User: The target is a RiboL-PSP-HEPN domain-containing protein from Pseudomonadota: MAHKVVEEIVENNSWRDGEFAKFKKIAISTDESLWCRMCIPMIYAHWEGFVVSSLKALISHLNTLELHPENIPTKLVVVGLGESYKTLSGKQSFDQRIDFTEKFKLLYKNSIKFNSKINTRSNLKSDVLKELCEMFGFNHRAFSDKMSDIDRLVSIRNSIAHGENSIVPDMANVIKYIDSVNAAMDILVKEIDLFLVNEEFLLKEIA

The starting antibody Fv, numbered sequentially along each chain, is: VH: EVKLVESGGGLVKPGGSLKLSCTASGITNNLYSMSWVRQIPEKRLEWVASIGSDGNLEYPDSVKGRFTISRDNVRNILYLQMSSLRSEDTALYYCARGSNLKYWGQGTLVTVSS VL: DIVMTQAAFSNPVTLGTSASISCRSTKSLLYKYGIIYLYWYLQKPGQSPQLLIYQGSYRASGVPDRFSSSGSGTDFTLRISRVEAEDVGVYYCAQAYELPLTFGGGTKLEIK

In silico complex, binder last:
């Protein structure tokens, strides 16, 4: 039986397969060059939307468990601190250090609530995906064979968005990007399922 | 290391009740999923109850309405309350931890006989 | 309910050789995104079951890499590449594709 989070991901994202099928079919009956250029941003939107939707479903579930910092891995405590850790990245006044310390104490008194906002910077390529994977301990290297295609997809999307046409994809490219995105989506859900099945949101046993 | 120890088994007459316990040690919390699985000696394994990390309870039809899984999160004790026991409930009852049933106790024997 | 079927016995094996144990389900255990809800357990003589393989092909921690599992539909095989004396016991397949969770009848592995 699939975990409740995995079932939610299936339900919320099942429509994407139908859209990819339409991208392939419509090319036969229209200006292929123009159609391929229009497909690139839409394929990227499916990739980003899937990742955001899937991670939001995971985070929503974790928030229902009332997880306490003493019972979870340090990586998840860092995720729970969120933007508070960014304030530590620069030179800090003594007052700013006091404020962070008080927030940290408050975090440890209560269950953690994770921010459900997933920041892809609208540029979800291998470096951003690696950051998201590190938050949850996902194996980012499982994506490696697919991310070169996805990085190029993102690059072409950026070119199109800036009004450039120096790279003109064909339908073989579009099919390759769809296949790479689908494979990467499969890998992400497997990592989420493993995380849940292995209960990686909880501390390992103490020897 | 995780250790699970079942207790509370014994001889009971048909229609009787029995409450099994499973104590866990070597764990830092008790939010893990837990299950009861029973085994007729040298024969098949049969799942009989689960409680998820979110508190969701599941039972097969063979025991639904007769068996109740619960846990005491403070004491790290898992329970199986069995009622309306039948001769076919005779088995070695294991507690197991994780949705993958990764850790198993040694089992406690329940015998239902006149 | 999904029925899991195994032969009750494997042929006795010589130490150091390969063994294969088959399992068949009445329904495909392949879920979306390539997730397979098949499990393998070993019950050594006088012991409780121990997890070997979860979700099709993932080895549990501490399980040697000489254990592997294949299959993606209704037919599954556990392979033990260099059988050791400690591998003696009963091997159970199980499914978690749907409730109720169900186990195979077990396959006894014996050493010659």
């Amino acid at each position: 039986m699939a975990h409740k989070v995995v079932e939610e991901i299936v339900e919320n994202n099942s429509w994407r397969d139908g859209e990819f099928a339409k991208f392939k079919k419509i090319a036969i009956s229209t200006d292929e060059s123009l159609w391929c250029r229009m497909c690139i941003p839409m394929i990227y939107a499916h990739w980003e939307g899937f990742v955001v939707s899937s991670l939001k479903a995971l985070i929503s579930h974790l928030n229902t468990l009332e997880l306490h910092p003493e019972n979870i891995p340090t990586k998840l405590v860092v995720v729970g601190l969120g933007e508070s850790y960014k304030t530590l990245s620069g030179k800090q006044s003594f007052d700013q250090r006091i404020d962070f310390t008080e927030k940290f104490k408050l975090l440890y008194k209560n269950s953690i609530k994770f921010n459900s906002k997933i920041n892809t910077r609208s540029n979800l390529k291998s470096d951003v995906l690696k950051e998201l994977c590190e938050m949850f301990g996902f194996n980012h290297r499982a994506f490696s064979d697919k991310m070169s295609d996805i990085d190029r997809l993102v690059s072409i999307r950026n070119s199109i968005a800036h009004g450039e046409n120096s790279i003109v994809p064909d339908m073989a490219n579009v099919i390759k990007y769809i296949d790479s995105v689908n494979a990467a989506m499969d890998i992400l859900v497997k990592e989420i399922d493993l995380f849940l099945v292995n209960e990686e949101f909880l501390l390992k046993e103490i020897a | 290391e995780v250790k699970l120890v079942e207790s509370g088994g014994g001889l009971v007459k048909p229609g009787g009740s029995l409450k099994l316990s499973c104590t866990a040690s070597g764990i830092t919390n008790n939010l893990y999923s837990m299950s009861w699985v029973r085994q007729i000696p040298e024969k098949r394994l049969e799942w009989v109850a689960s409680i998820g990390s979110d508190g969701n309870l599941e039972y097969p039809d063979s025991v639904k309405g007769r068996f109740t899984i619960s846990r005491d999160n403070v004491r790290n004790i898992l329970y199986l309350q069995m009622s309306s026991l039948r001769s076919e409930d005779t088995a070695l009852y294991y507690c197991a931890r994780g949705s993958n049933l990764k850790y198993w106790g040694q089992g406690t024997l329940v015998t239902v006989s006149s | 309910d999904i029925v899991m079927t195994q032969a009750a016995f494997s042929n006795p094996v010589t130490l150091g050789t390969s063994a294969s144990i088959s399992c068949r389900s009445t329904k495909s255990l392949l879920y979306k995104y390539g997730i397979i809800y098949l499990y393998w357990y070993l019950q050594k003589p006088g012991q409780s079951p121990q997890l070997l393989i979860y979700q099709g092909s993932y080895r549990a921690s501490g399980v040697p890499d000489r254990f592997s599992s294949s299959g993606s539909g209704t037919d599954f095989t556990l392979r033990i590449s260099r059988v050791e004396a400690e591998d003696v016991g009963v091997y159970y397949c199980a499914q978690a594709y749907e409730l109720p969770l169900t186990f195979g009848g077990g396959t006894k592995l014996e050493i010659k």

Model: All structures and outcomes here are computed predictions, untested by experiment.

User: The first step is heavy Ser53→Lys, in CDR-H2. The serine only grazes target Leu65, Glu199 and Phe201. What happens?

Model: This is predicted to be strongly deleterious. Lysine rests against target Leu65 and hydrogen-bonds to its backbone, but the binder loses bonds to target Glu199, Leu203 and Glu205. The longer side chain may displace the heavy chain.

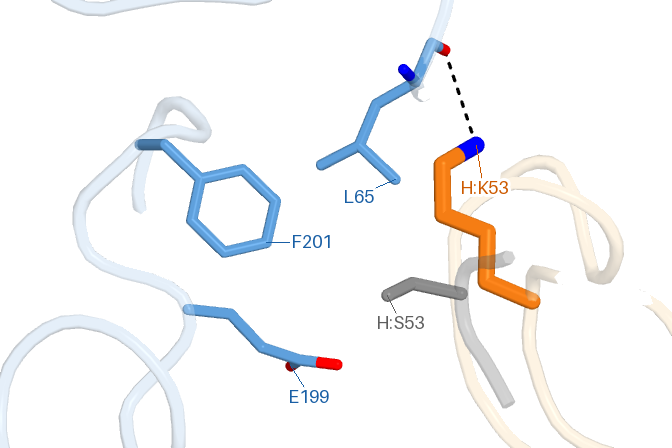
Heavy Ser53→Lys, with the old side chain gray, the new one orange, and target Leu65, Glu199 and Phe201 blue. Each close-up shows one of several predicted models, with close polar atoms joined by dashes; the discussion ignores those that don't recur across predictions.

User: What about light Ile35→Val? The isoleucine lies against target Lys190 and Asp193.

Model: The prediction is neutral, so the starting design remains the incumbent. Valine keeps only the Lys190 contact, suggesting that isoleucine's extra carbon matters little.

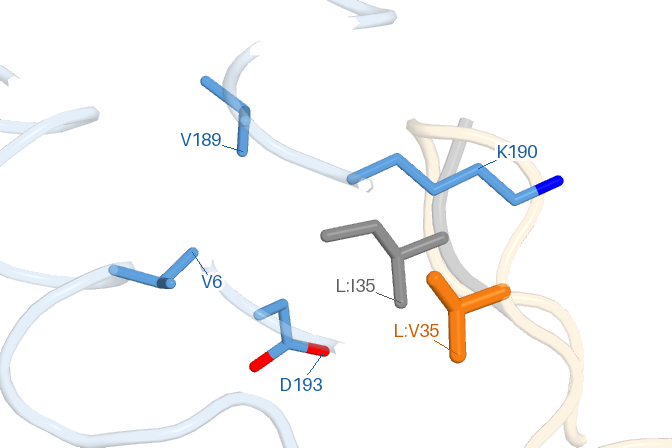
Light Ile35→Val near target Val189, Lys190 and Asp193.

User: Next come light Tyr33→Phe, Tyr37→Phe and Tyr58→Lys together. Tyr33 touches target Val10, Phe50, Asp186 and Val189; Tyr37 meets target Met1 and Ala2; Tyr58 meets target Leu194.

Model: The combination is predicted to be strongly deleterious. The complex has no reliable modelled arrangement, so neither the missing hydroxyls nor the new charge can be singled out.

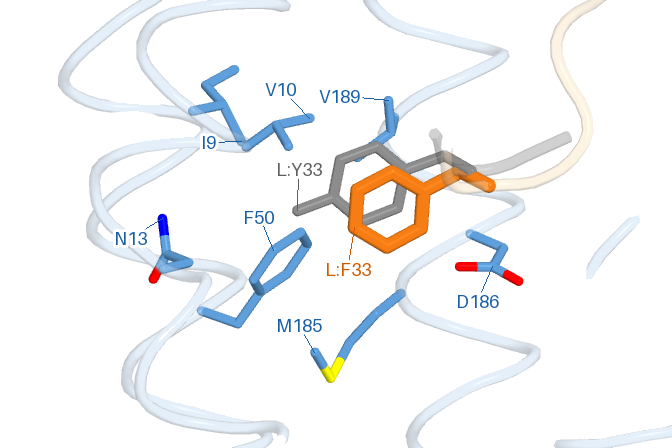
Light Tyr33→Phe with target residues including Val10, Phe50, Asp186 and Val189.

User: And heavy Ile27→Leu and Asn100→Tyr with light Tyr31→Lys? The old residues respectively touch target Glu205, hydrogen-bond to target Asn198, and cover target Ala2, Val6 and Val10.

Model: A large deleterious effect is predicted. Heavy Leu27 has no stable contact, while heavy Tyr100 keeps the Asn198 bond and touches target Val197. Light Lys31 trades nonpolar packing for a salt bridge to target Glu7, and light Tyr97 loses its backbone bond to target Met1. The losses may outweigh the gains, but no edit is isolated.

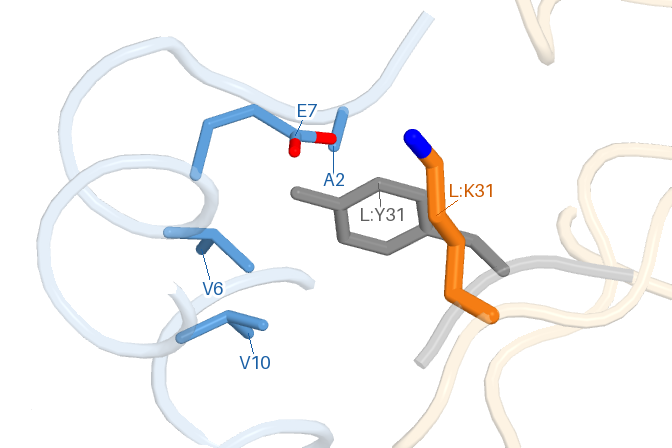
Light Tyr31→Lys near target Ala2, Val6, Glu7 and Val10.

User: Heavy Ser33 hydrogen-bonds to target Glu199 through both backbone and side chain. How does Ser33→Asn fare?

Model: It is predicted to be deleterious. Asparagine hardly reaches Glu199, and heavy Tyr32 loses its bond to the backbone of target Leu203. Serine's short hydroxyl probably fits a spacing that the larger amide cannot.

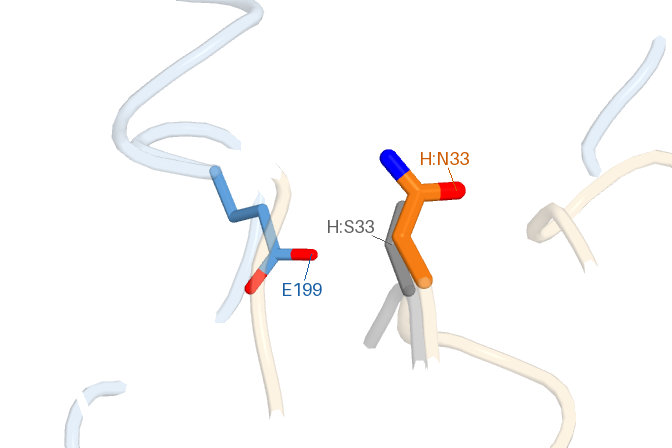
Heavy Ser33→Asn beside target Glu199.

User: What of light Gly34→Lys, in CDR-L1, where glycine just brushes target Lys190?

Model: This edit is predicted to be beneficial and joins the incumbent. Lysine packs against target Asp186, with no salt bridge modelled. It may add contact surface, or replacing flexible glycine may steady the loop.

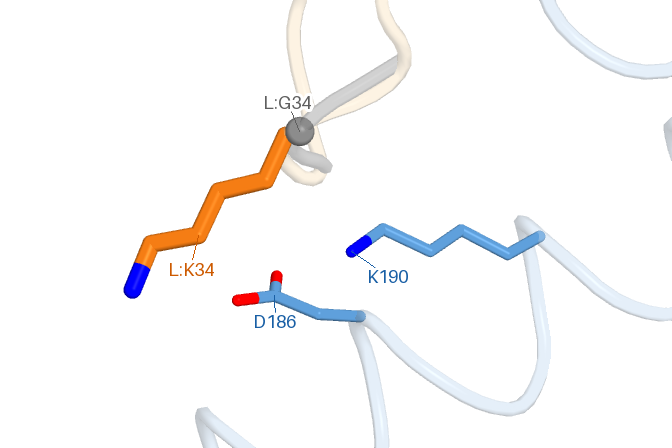
Light Gly34→Lys near target Asp186 and Lys190.

User: Heavy Gly26 has only a glancing contact with target Glu205. What does Gly26→Tyr do?

Model: The predicted effect is deleterious. Tyrosine makes the same faint contact, so the interface doesn't explain the result. Perhaps this part of CDR-H1 needs glycine's backbone freedom.

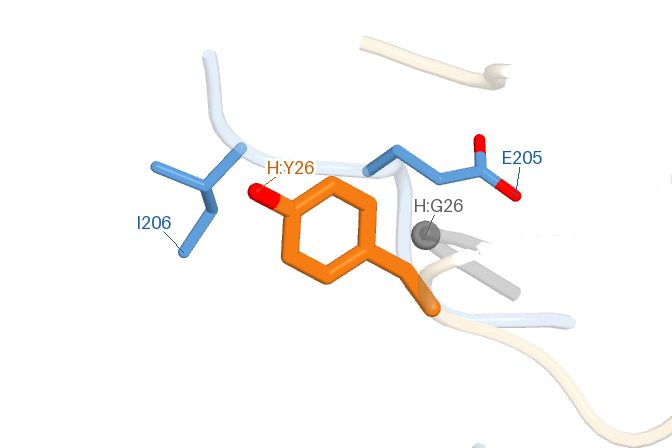
Heavy Gly26→Tyr near target Glu205 and Ile206.

User: How about light Tyr37→Leu? The tyrosine sits against target Met1 and Ala2.

Model: That is predicted to be deleterious. Leucine retains Met1 but loses Ala2, although heavy Leu31 gains contacts with target Leu65 and Leu67. A broad ring probably supports the target's N-terminus better.

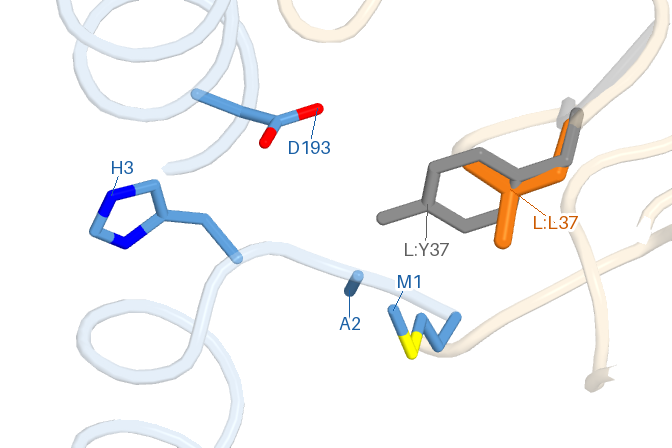
Light Tyr37→Leu with target Met1, Ala2, His3 and Asp193.

User: The incumbent's light Lys34 leans on target Asp186. What happens with Lys34→Ser?

Model: The swap is predicted to be neutral, and lysine stays. Serine's backbone hydrogen-bonds to target Lys190, while contacts elsewhere shift. Since serine does about as well, the earlier gain may owe more to replacing glycine than to charge.

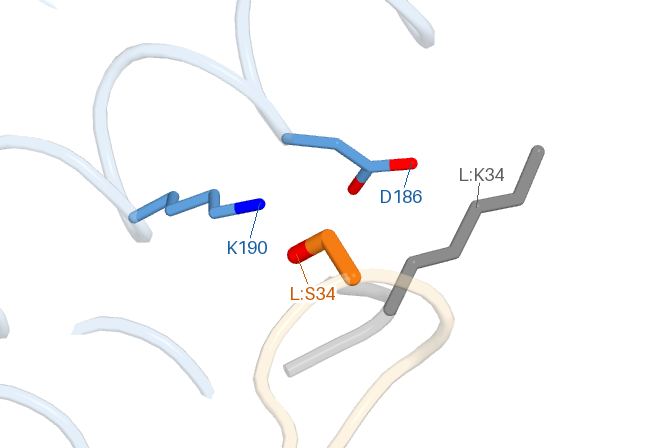
Light Lys34→Ser near target Asp186 and Lys190.

User: And light Tyr37→Met, again replacing the ring against target Met1 and Ala2?

Model: Here the prediction is strongly deleterious, despite new heavy-chain contacts with target Ile206 and Ala207. Methionine scarcely touches Met1 or Ala2. As with leucine, hydrophobicity alone seems unable to replace tyrosine's shape.

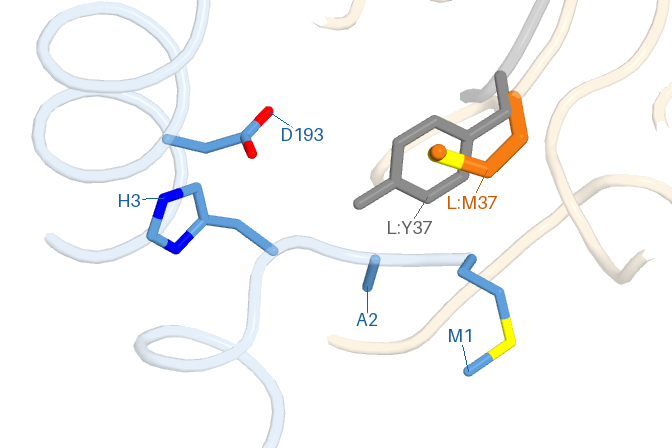
Light Tyr37→Met with target Met1, Ala2, His3 and Asp193.

User: Now take heavy Asn29→Ser, Tyr32→Lys and Ser99→Lys. In the incumbent, Asn29 has no consistent contact, Tyr32 rests on target Glu199 and Leu202, and Ser99 skims target Val197.

Model: Together they are predicted to be beneficial, and all are carried forward. Ser29 and Lys32 touch Leu202, and Lys32 forms a salt bridge with Glu199. Lys99 lies along Val197 and Glu199, bonding to the latter through its own backbone. Heavy Thr28 also gains hydrogen bonds along target Leu203 to Glu205. Positive charge plausibly suits this acidic stretch, though the credit cannot be divided.

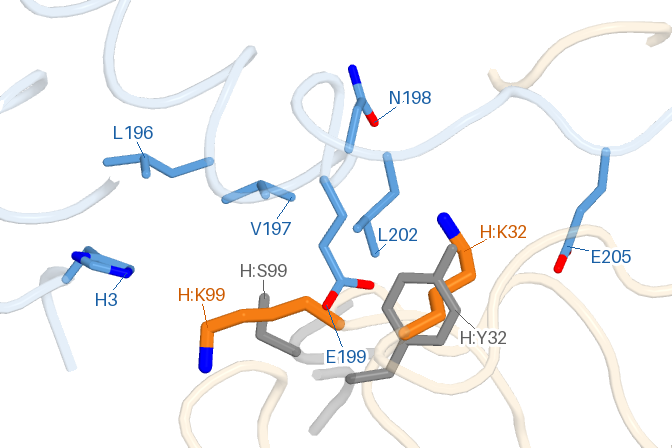
Heavy Tyr32→Lys and Ser99→Lys with target residues including Val197, Glu199 and Leu202.

User: Light Tyr31 covers target Ala2, Val6 and Val10. What about Tyr31→Gln?

Model: It comes out neutral in the prediction and is not kept. Glutamine touches only Val10, while light Ala96 and Tyr97 gain backbone bonds to target Ala2 and Tyr97 loses its bond to target Met1. That rearrangement may offset the lost packing.

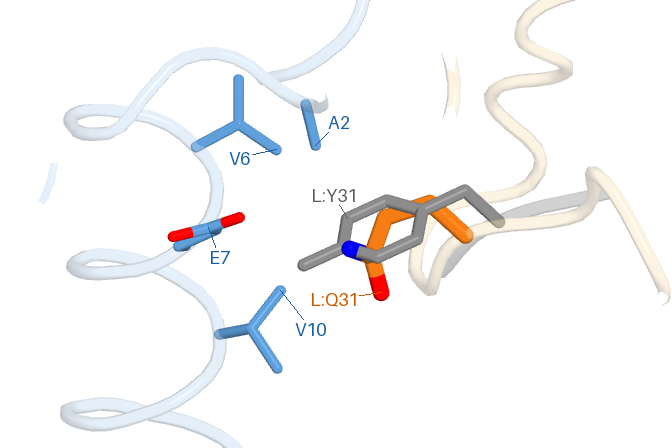
Light Tyr31→Gln near target Ala2, Val6, Glu7 and Val10.

User: Consider heavy Glu58→Asp with light Tyr33→Asn and Tyr54→Ile. Glu58 has no regular contact. Tyr33 touches target Ile9, Val10, Phe50, Asp186 and Val189, while Tyr54 packs against target Leu194 and hydrogen-bonds to target Asn198.

Model: The set is predicted to be neutral, leaving the incumbent in place. Asp58 and Asn33 make no lasting contact, and Ile54 only slight ones. Light Lys34 now reaches Val10 and Val189, and light Tyr37 hydrogen-bonds to target Asp193, which may compensate.

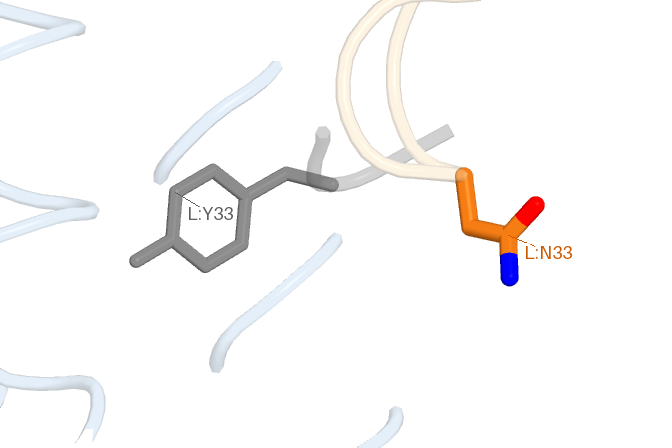
Light Tyr33→Asn, with the old binder laid onto the new pose and no target residue close enough to draw.

User: What about heavy Ile27→Phe and Ser29→Asp with light Tyr33→Trp? Ile27 touches target Glu205, Ser29 touches target Leu202, and Tyr33 occupies the patch around target Val10 and Phe50.

Model: These edits are predicted to be deleterious. Phe27 keeps its contact, but Asp29 barely meets Leu202 and Trp33 merely grazes target Asp186. Heavy Thr28 loses its bonds to target Leu203 and Glu205, although heavy Lys32 gains a salt bridge to Glu205. Tryptophan's bulk or aspartate's charge near an acidic tail could be responsible.

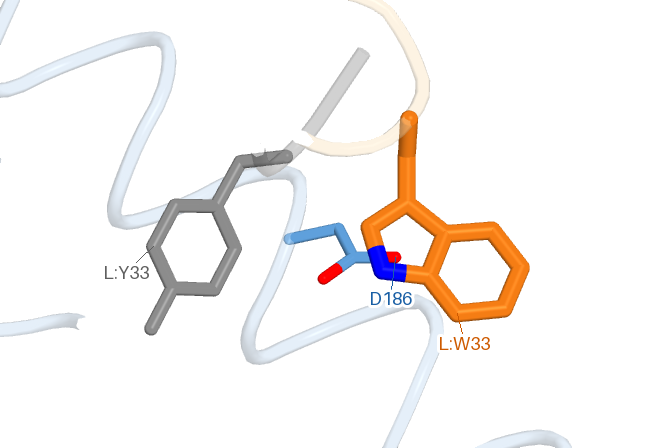
Light Tyr33→Trp beside target Asp186, with the old binder laid onto the new pose.

User: Which design is best overall?

Model: The incumbent, with light Gly34→Lys and heavy Asn29→Ser, Tyr32→Lys and Ser99→Lys, is predicted to be far better than the start: VH: EVKLVESGGGLVKPGGSLKLSCTASGITSNLKSMSWVRQIPEKRLEWVASIGSDGNLEYPDSVKGRFTISRDNVRNILYLQMSSLRSEDTALYYCARGKNLKYWGQGTLVTVSS VL: DIVMTQAAFSNPVTLGTSASISCRSTKSLLYKYKIIYLYWYLQKPGQSPQLLIYQGSYRASGVPDRFSSSGSGTDFTLRISRVEAEDVGVYYCAQAYELPLTFGGGTKLEIK

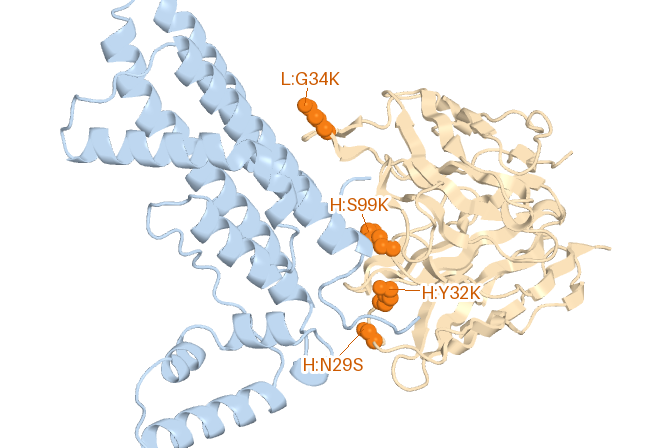
The final complex, with the target pale blue, the binder pale orange and the changed side chains as orange spheres.

User: What does this target want from a binder?

Model: Along the target's acidic C-terminal stretch, the predictions favor heavy Ser33 hydrogen-bonding to Glu199, heavy Arg97 pairing with Glu205, and heavy Thr28 bonding to the backbone. They also favor lysines at heavy 32 and 99 with serine at heavy 29, supported only as a set.

On the light chain, they favor Tyr37 at the target's N-terminus, beside backbone bonds from CDR-L3, and lysine or serine over glycine at 34. Light Tyr31, Tyr33 and Tyr54 cover the target's helices, but some smaller replacements are tolerated, apparently through shifted contacts.

The predictions argue against leucine or methionine at light 37, and against enlarging heavy Gly26, Ser33 or Ser53 to tyrosine, asparagine or lysine, respectively.